# A nanobody against an RNA-binding protein from Thermotogaceae

The target, an RNA-binding protein from Thermotogaceae, or possibly one domain of it: MPTDDEELVQQLIQIESELDRALEREDFERMNMLLEQRELLLKTLSKIPEELANNIIEADRVRLEKMKNFMENIKNQALQTRTSQAALKSYSNLQEGTKLDERK

The starting nanobody, numbered sequentially along its chain: QVQLQESGGGLVQAGGSLRLSCAASGTTASFLLMGWYRQAPGKEREFVATIFSNDSTNYADSVKGRFTISRDNAKNTVYLQMNSLKPEDTAVYYCAVKLEIDTPRLYWGQGTQVTVSS

In silico complex, binder last:
Amino acid sequence: MPTDDEELVQQLIQIESELDRALEREDFERMNMLLEQRELLLKTLSKIPEELANNIIEADRVRLEKMKNFMENIKNQALQTRTSQAALKSYSNLQEGTKLDERK
Amino acid sequence: QVQLQESGGGLVQAGGSLRLSCAASGTTASFLLMGWYRQAPGKEREFVATIFSNDSTNYADSVKGRFTISRDNAKNTVYLQMNSLKPEDTAVYYCAVKLEIDTPRLYWGQGTQVTVSS
Repeated sequence: MPTDDEELVQQLIQIESELDRALEREDFERMNMLLEQRELLLKTLSKIPEELANNIIEADRVRLEKMKNFMENIKNQALQTRTSQAALKSYSNLQEGTKLDERK
Repeated sequence: QVQLQESGGGLVQAGGSLRLSCAASGTTASFLLMGWYRQAPGKEREFVATIFSNDSTNYADSVKGRFTISRDNAKNTVYLQMNSLKPEDTAVYYCAVKLEIDTPRLYWGQGTQVTVSS
């Protein structure tokens, strides 16, 4: 029986690239939207190719480290803005995404 | 029994525009996503654009900034506005939908030909 996993995987690969671009631009509202799209697609796949899953896990680890450094740089309450609030939400969403290992 | 009918394809000069439509019928279920894929001769089918149930969108890099996906929920129709068309956009364009119900992963239309001449 053919599945459409290959077509959905193409879209996931695009989302992963867009996540890195959004993070580089510090566009955390876009990151949150992309993470929601990724969650919907992952729920749709019959199985996640092992290489793709490993790449997502490693990419999220790197993204979390970059966001940790961003948060350190804005150290005090006077610098908190809409951007900082969106970053906190994206950080939480990424931590939930790393639970792919826990689905073993 | 989802039925998908694409329309709006054709021949257009480079730099021109086309608008594709895909009308879905045969179900009362909500759609998780509706989107477009394309296949040029001798190439694998490739992702073009998707619109999700929350109205967020995603595009392939090759079409970003030139193509816009949208939908009309009252008509169960998804659209692809294609601007600044290039010869490399020449392909058969397929509509695809995923229902929120646990059914086949994607339902596909029969495709509509888009030909962009130089």

Every structure and outcome here is a computed prediction, and nothing rests on measurement.

Round 1. We begin with p.Thr57Leu, in the binder's CDR2. By the model's reckoning, this variant binds about as well as its parent, the starting design. Thr57 hydrogen-bonds to the target's Gln37 through its backbone. Leucine keeps that bond and adds a backbone bond to the target's Arg30. Since the main chain makes these contacts, the side chain seems to matter little. We keep threonine.

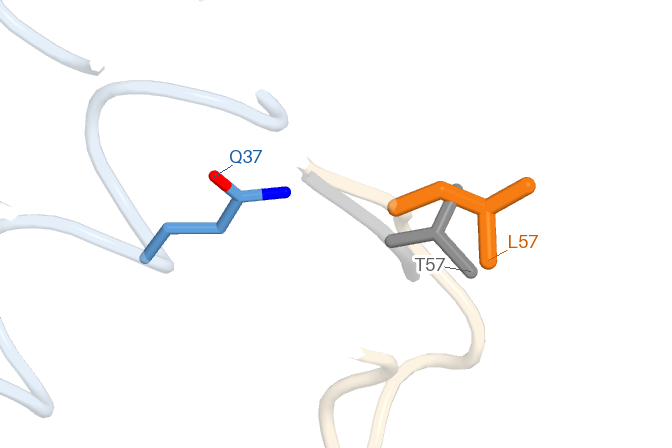
Here is p.Thr57Leu beside the target's Gln37, with the old side chain in gray, the new one in orange and target residues in blue. In every panel, a dashed line is a polar contact in that particular model; the text counts only contacts that most of the models share.

Round 2. The mutation p.Lys98Ser, in CDR3, probably impairs binding severely. Lys98 rests against the target's Thr44, and with serine the model cannot place the binder reliably. Lysine offers a long hydrocarbon stem as well as a charge, and serine is presumably too short to replace it. The parent stays.

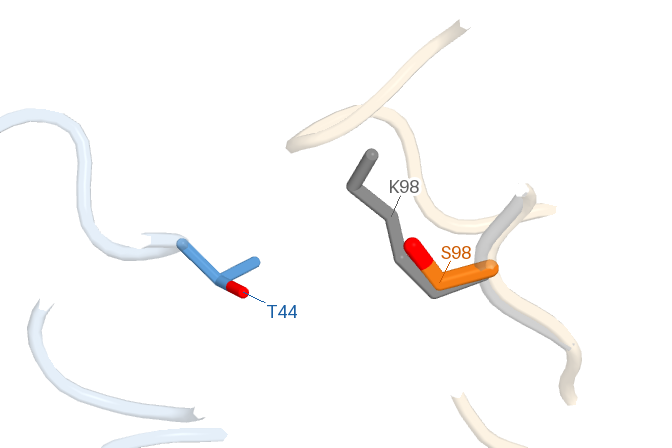
The p.Lys98Ser variant is laid onto the parent's pose, with the target's Thr44.

Round 3. For p.Arg105Gly, also in CDR3, the predicted direction of binding is downward. Arg105 forms a salt bridge with the target's Asp5, hydrogen-bonds to the backbone of its Thr44 and lies against its Leu45. Glycine only grazes the target's N-terminus. The binder's Leu106 trades a backbone bond to target Asp4 for one to Thr3, and binder Tyr107 meets target Pro2, but this apparently does not repay the loss. We keep arginine.

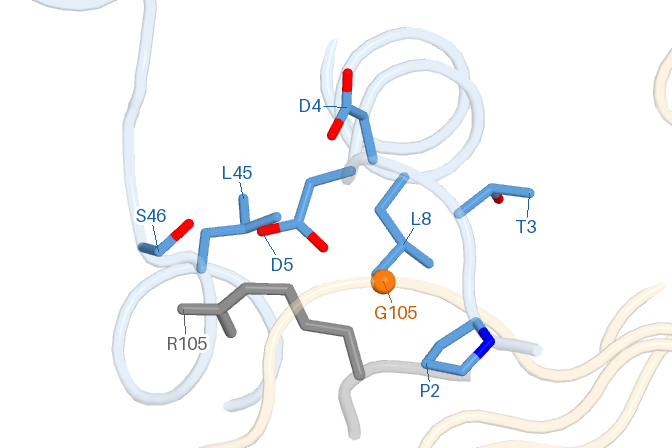
This view shows p.Arg105Gly with target residues including Asp4, Asp5 and Leu45.

Round 4. The p.Arg105Val form of the binder is expected to grip the target far less tightly. No dependable pose emerges. Valine, like glycine, lacks the charge and reach to pair with the target's Asp5. Its greater cost might come from a branched side chain restricting the loop, though we have no contacts to confirm that. Arginine stays again.

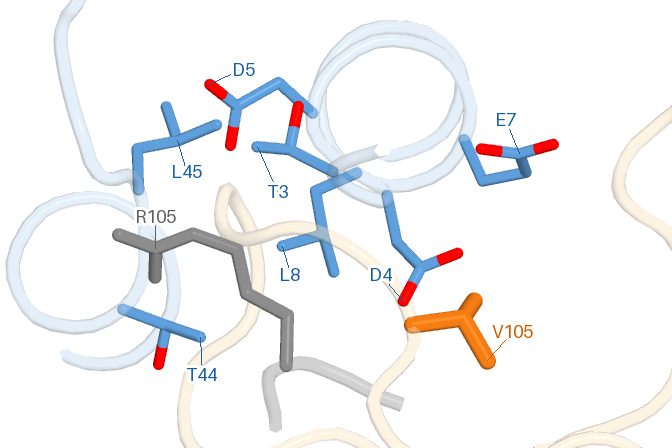
Here p.Arg105Val is superimposed on the parent's pose, near the target's Asp5, Thr44 and Leu45.

Round 5. The computed consequence of p.Leu33Trp, in CDR1, is strengthened binding. Leu33 hardly reaches the target's Leu41, whereas tryptophan settles against both Leu41 and Leu8. The broad indole ring likely covers hydrophobic surface that leucine leaves open. In the binder's framework, Tyr37 gains a hydrogen bond to target Gln11, while Trp108 stops packing against target Asp4. This variant becomes the parent.

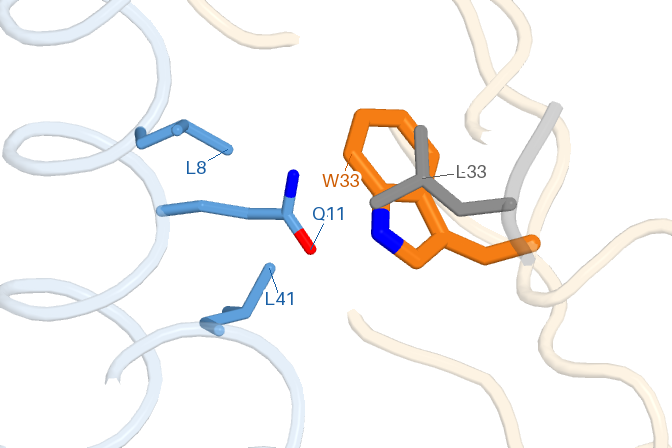
We see p.Leu33Trp among the target's Leu8, Gln11 and Leu41.

Round 6. Next comes p.Phe52Leu/p.Pro104Val, which the model judges a much weaker binder than the parent. In CDR2, Phe52 lies across the target's Gln37, Leu40 and Leu41. In CDR3, Pro104 has no lasting contact with the target. The double variant finds no convincing placement. Losing the aromatic face could be responsible, as could changing the loop's shape, and we cannot separate the two. Neither mutation is kept.

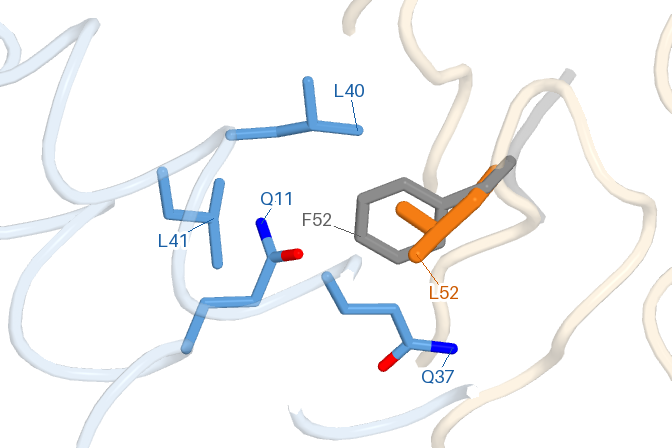
The p.Phe52Leu mutation is overlaid on the parent's pose, with the target's Gln11, Gln37, Leu40 and Leu41.

Round 7. On its own, p.Phe52Tyr probably weakens binding a great deal. Phenylalanine's contacts with the target's Gln37, Leu40 and Leu41 give way to a complex the model cannot settle. Tyrosine keeps the ring and adds only a hydroxyl, so the contacts do not explain a loss this large. The result tells us about tyrosine in this particular parent, which we retain.

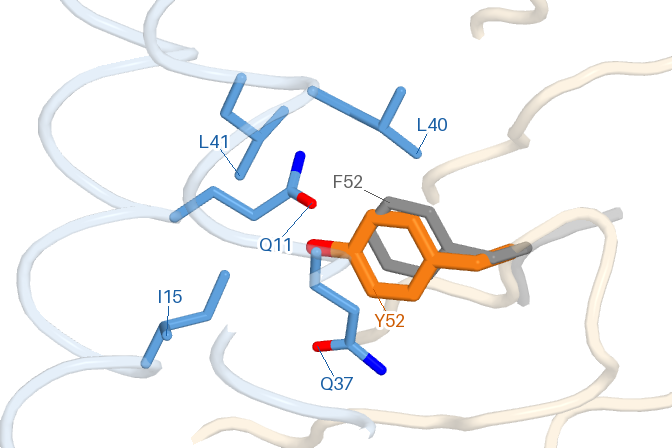
Here p.Phe52Tyr sits on the parent's pose, amid target residues including Gln11, Gln37 and Leu41.

Round 8. With p.Leu32Arg, in CDR1, predicted binding heads sharply downward. Leu32 only brushes the target's Leu40 in this parent. Arginine packs against it, while the binder's Thr50 loses its packing on target Gln11. One possible reading is that a charged group is poorly suited to a leucine neighbor and disturbs the fit nearby. A closer contact need not be a favorable one, and we keep Leu32.

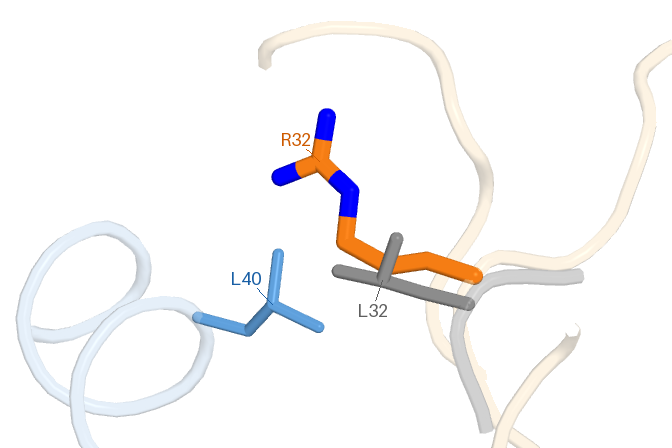
This close-up shows p.Leu32Arg and the target's Leu40.

Round 9. The p.Asn58Leu form, altered in CDR2, is modelled as gripping the target more tightly. Asn58 sits near many target residues while engaging none firmly. Leucine packs against the target's Gln11, Gln14 and Ile15, neighbors on one helical face. It plausibly suits Ile15 and the hydrocarbon parts of the glutamines better than a polar amide does. We carry Leu58 forward alongside Trp33.

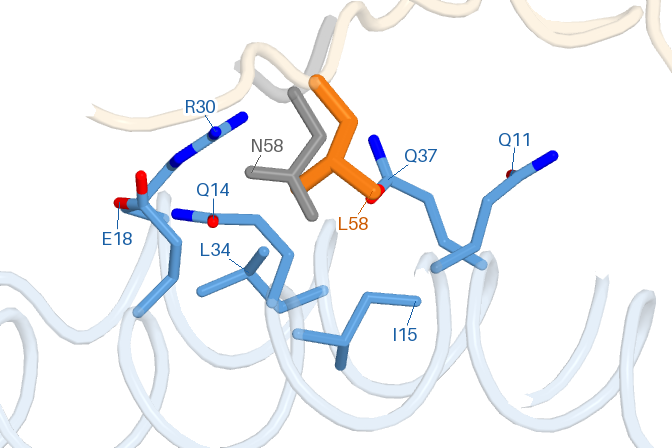
We see p.Asn58Leu with target residues including Gln11, Gln14, Ile15 and Glu18.

Round 10. For p.Phe52Tyr/p.Pro104Asn, the predicted consequence is stronger binding. Phe52 touches the target's Gln37 and Leu41. Tyrosine keeps these, reaches Leu40 and hydrogen-bonds to Gln11. The binder's Asn104, like the proline before it, makes no persistent contact, but its neighbor Thr103 now leans on target Thr44, suggesting an adjusted loop. Remember that the same tyrosine fared badly in round 7. It now has both Leu58 and Asn104 for company, and either might account for the difference. We cannot divide the credit, and both mutations enter the parent.

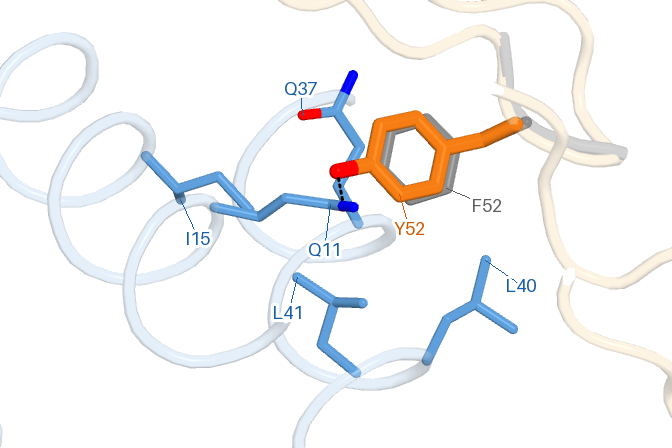
The p.Phe52Tyr mutation appears with the target's Gln11, Ile15, Gln37, Leu40 and Leu41.

Round 11. By the model's reckoning, p.Ser56Arg/p.Tyr59Thr, both in CDR2, gives a far weaker binder. Ser56 packs against the target's Met33 and hydrogen-bonds to its Gln37. Arginine touches both but loses the bond. Thr59 preserves tyrosine's backbone bond to target Gln14. Elsewhere, the binder's Thr50 and Asn54 lose their hydrogen bonds to target Gln11 and Glu36, its Trp33 leaves target Leu41, and its Lys64 nears the like-charged target Arg30. Arginine's bulk may displace the loop, but neither mutation is tested alone. We discard both.

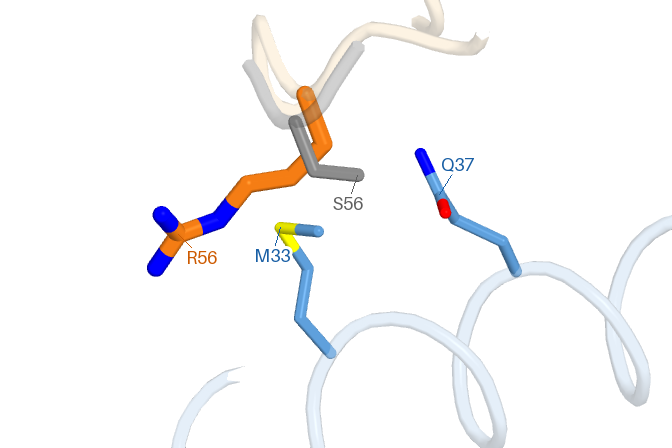
Here is p.Ser56Arg beside the target's Met33 and Gln37.

Round 12. The pair p.Tyr52Arg/p.Asn104Thr probably does heavy damage to binding. No trustworthy pose remains. The binder gives up the ring that covers target Gln37, Leu40 and Leu41, along with the hydroxyl that bonds to Gln11. A flexible, charged arginine seems a poor substitute beside leucines, although Thr104 may also unsettle CDR3. The parent stands.

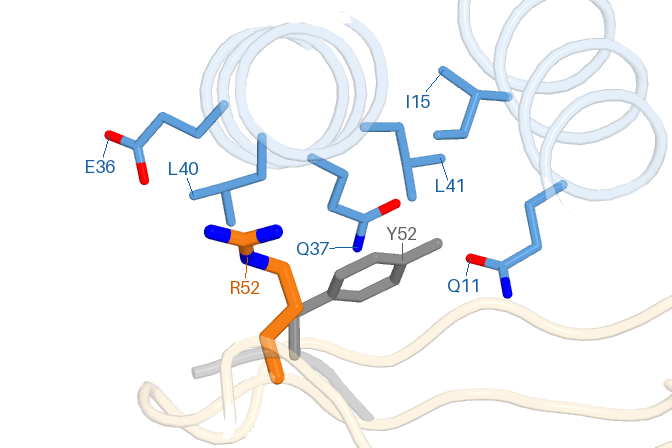
The p.Tyr52Arg mutation is placed on the parent's pose, with target residues including Gln11, Gln37, Leu40 and Leu41.

Round 13. For p.Leu106Tyr, in CDR3, the computed trend in binding is downward. Leu106 rests on the target's Asp4. Tyrosine instead packs against its Glu7 and Leu8 and hydrogen-bonds to the Leu8 backbone. Meanwhile, the binder's Trp33 loses target Leu8 and Gln11, its Thr103 loses target Thr44, and its Glu44 approaches the like-charged target Glu6. The new ring appears to compete for surface that Trp33 already uses. We keep leucine.

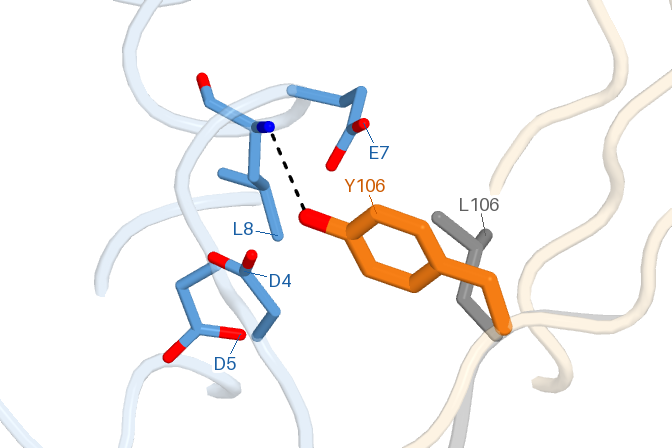
This view shows p.Leu106Tyr with the target's Asp4, Asp5, Glu7 and Leu8.

Round 14. The p.Asn104Leu form is predicted to hold the target much less tightly. The model can no longer position the binder with confidence, even though Asn104 has no stable target contact to lose. Contacts cannot explain this one. Asparagine accommodates backbone turns that leucine adopts less readily, so the shape of CDR3 may be at stake. Asn104 stays.

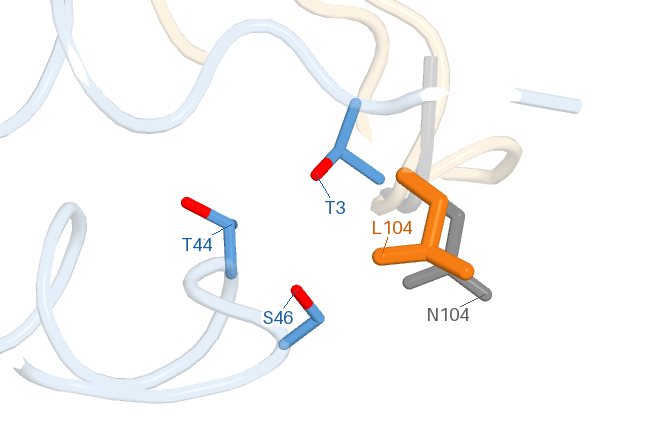
Here p.Asn104Leu is overlaid on the parent's pose, near the target's Thr3, Thr44 and Ser46.

Round 15. The expected consequence of p.Leu58Val/p.Leu106Gly is greatly weakened binding. In this parent, Leu58 spans the target's Gln11, Gln14, Ile15 and Glu18, and valine reaches only Gln14. Gly106 scarcely meets target Asp4, where leucine packed. Some new contacts form, including binder Tyr52 against target Ile15, but the binder's Thr50 loses its hydrogen bond to target Gln11, and its Ser56 and Thr57 lose theirs to target Gln37. Both mutations remove hydrophobic bulk, and either could loosen the fit. We take neither.

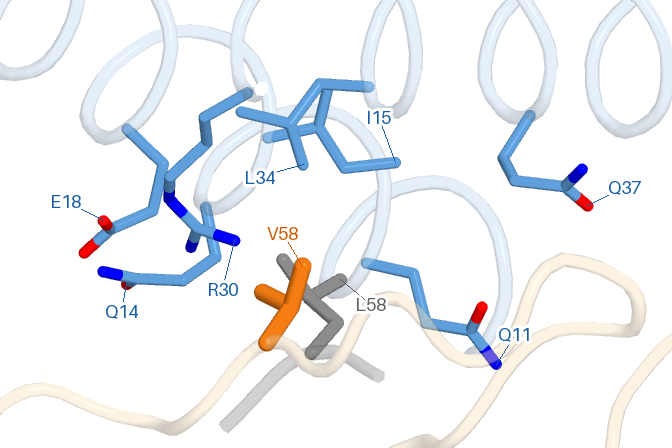
We see p.Leu58Val among target residues including Gln11, Gln14, Ile15 and Glu18.

Round 16. The model rates p.Tyr52Trp about as good a binder as the parent. Tryptophan still covers the target's Gln37, Leu40 and Leu41, but lacks tyrosine's hydrogen bond to Gln11. The binder's Trp33 loses its packing on target Leu8, Gln11 and Leu41, while its Leu106 picks up Leu8. Perhaps the larger ring makes up for what it displaces. The hydroxyl's bond therefore looks dispensable here, but with no gain we keep tyrosine.

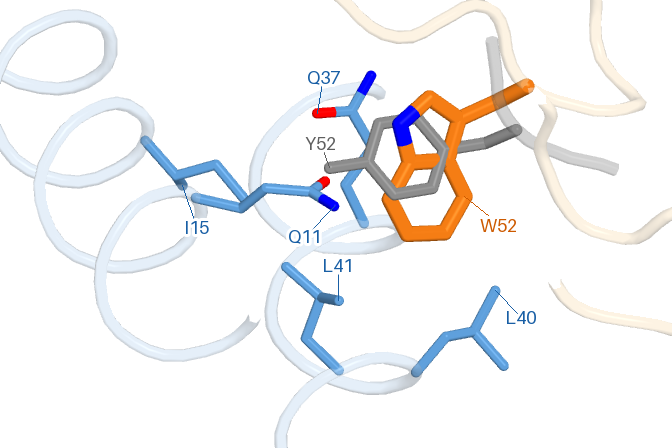
This close-up shows p.Tyr52Trp with the target's Gln11, Ile15, Gln37, Leu40 and Leu41.

Round 17. The combination p.Lys98Ile/p.Leu106Asp probably impairs binding badly. In the parent, Lys98 packs on target Thr44 and Leu106 on target Asp4, and the variant yields no credible pose. Aspartate would bring a negative charge to an acidic stretch of the target, while isoleucine lacks lysine's reach and charge. Either could be the cause, and both are dropped.

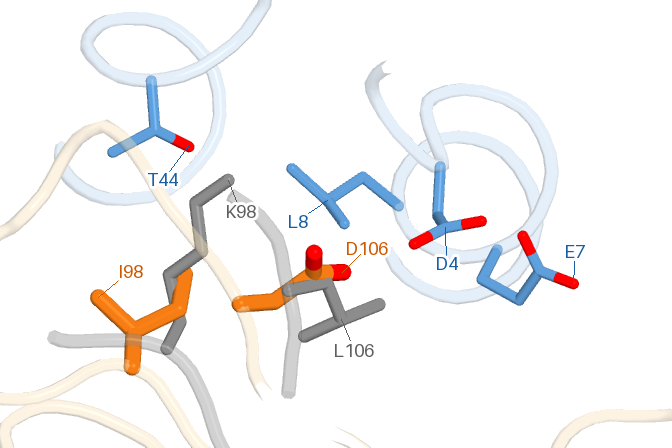
The p.Lys98Ile/p.Leu106Asp variant is laid onto the parent's pose, with the target's Asp4, Glu7, Leu8 and Thr44.

Round 18. With p.Ser53Gly/p.Lys98Arg, the predicted direction is downward. Ser53, in CDR2, just skims the target's Leu40, and glycine makes no regular contact. Arg98 only grazes target Asp4, Leu8 and Thr44, where lysine packed against Thr44. The binder's Trp108 also loses its hydrogen bond to target Asp4. Positive charge alone may not be enough at position 98, though glycine's flexibility could also contribute. The parent is unchanged.

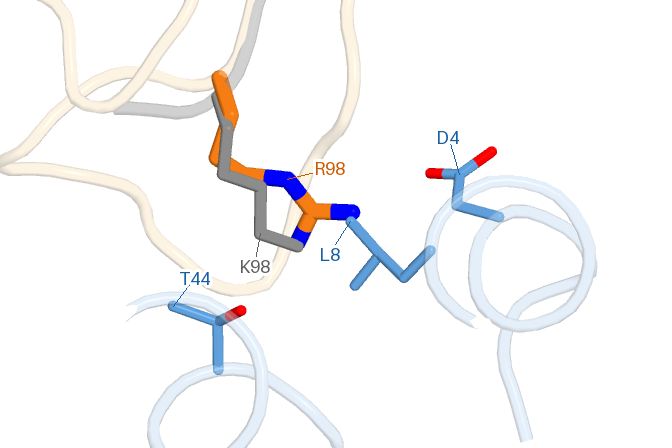
Here is p.Lys98Arg with the target's Asp4, Leu8 and Thr44.

Round 19. The p.Asn54Tyr form, altered in CDR2, is computed to grip the target far less tightly. Asn54 hydrogen-bonds to the target's Glu36, and with tyrosine the model finds no secure arrangement. A bulky ring likely cannot reproduce the short amide's bonding geometry at this turn. We keep asparagine.

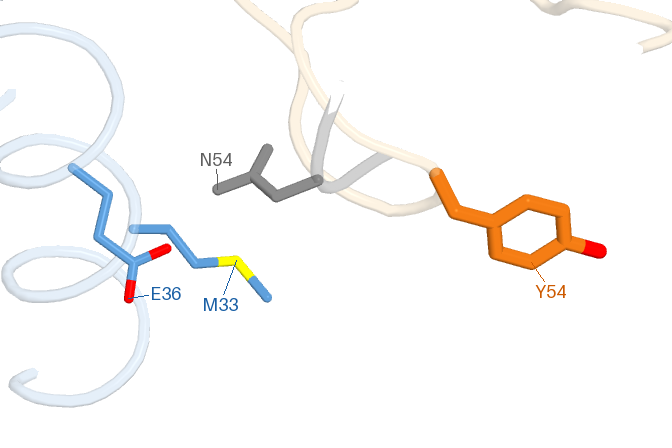
The p.Asn54Tyr variant is superimposed on the parent's pose, beside the target's Met33 and Glu36.

The best design overall is therefore the one from round 10, p.Leu33Trp/p.Phe52Tyr/p.Asn58Leu/p.Pro104Asn. It is predicted to bind far better than the starting nanobody, with a confidently modelled interface.

Its sequence is: QVQLQESGGGLVQAGGSLRLSCAASGTTASFLWMGWYRQAPGKEREFVATIYSNDSTLYADSVKGRFTISRDNAKNTVYLQMNSLKPEDTAVYYCAVKLEIDTNRLYWGQGTQVTVSS

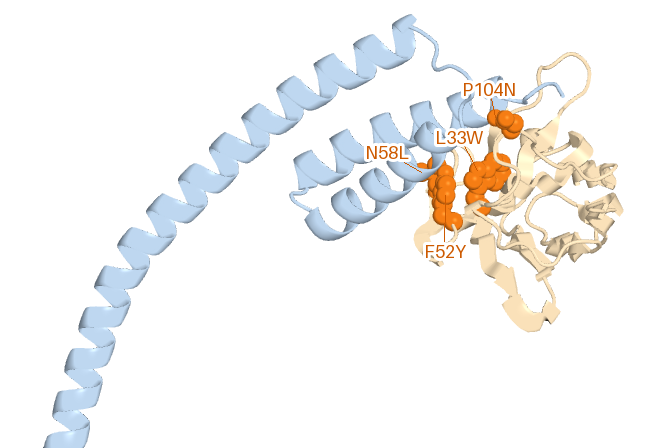
The whole final complex shows the target in pale blue, the binder in pale orange and the side chains that differ from the start as orange spheres.

So what does this target want? The predictions favor snug hydrophobic coverage of its helices, supported by hydrogen bonds. On the binder, that means tryptophan at 33 against target Leu8, Gln11 and Leu41, and leucine at 58 along target Gln11, Gln14, Ile15 and Glu18. Position 52 suits an aromatic ring over target Gln37, Leu40 and Leu41, with tyrosine and tryptophan comparable once Leu58 and Asn104 are present.

Around this core, the predictions favor small polar binder residues: Thr50, Asn54 and Ser56, bonding to target Gln11, Glu36 and Gln37 respectively. The framework contributes too, though no round tests it. Its Tyr37, Phe47 and Trp108 lie along the target's first helix, and its Asp61 and Lys64 pair with target Arg21 and Glu18. In CDR3, the model prefers Lys98 against target Thr44, Leu106 against target Asp4, and asparagine at 104. Arg105 also looks worth keeping, although its early salt bridge is not among the final contacts.

The predictions argue against arginine at binder position 32, a large ring at 54 or 106, serine at 98 and leucine at 104. Acidic residues near the target's acidic N-terminus look risky, though that evidence comes from a paired mutation. Above all, they favor judging each side chain in context, since a new contact can cost a neighbor its own, and a residue that touches nothing can still matter.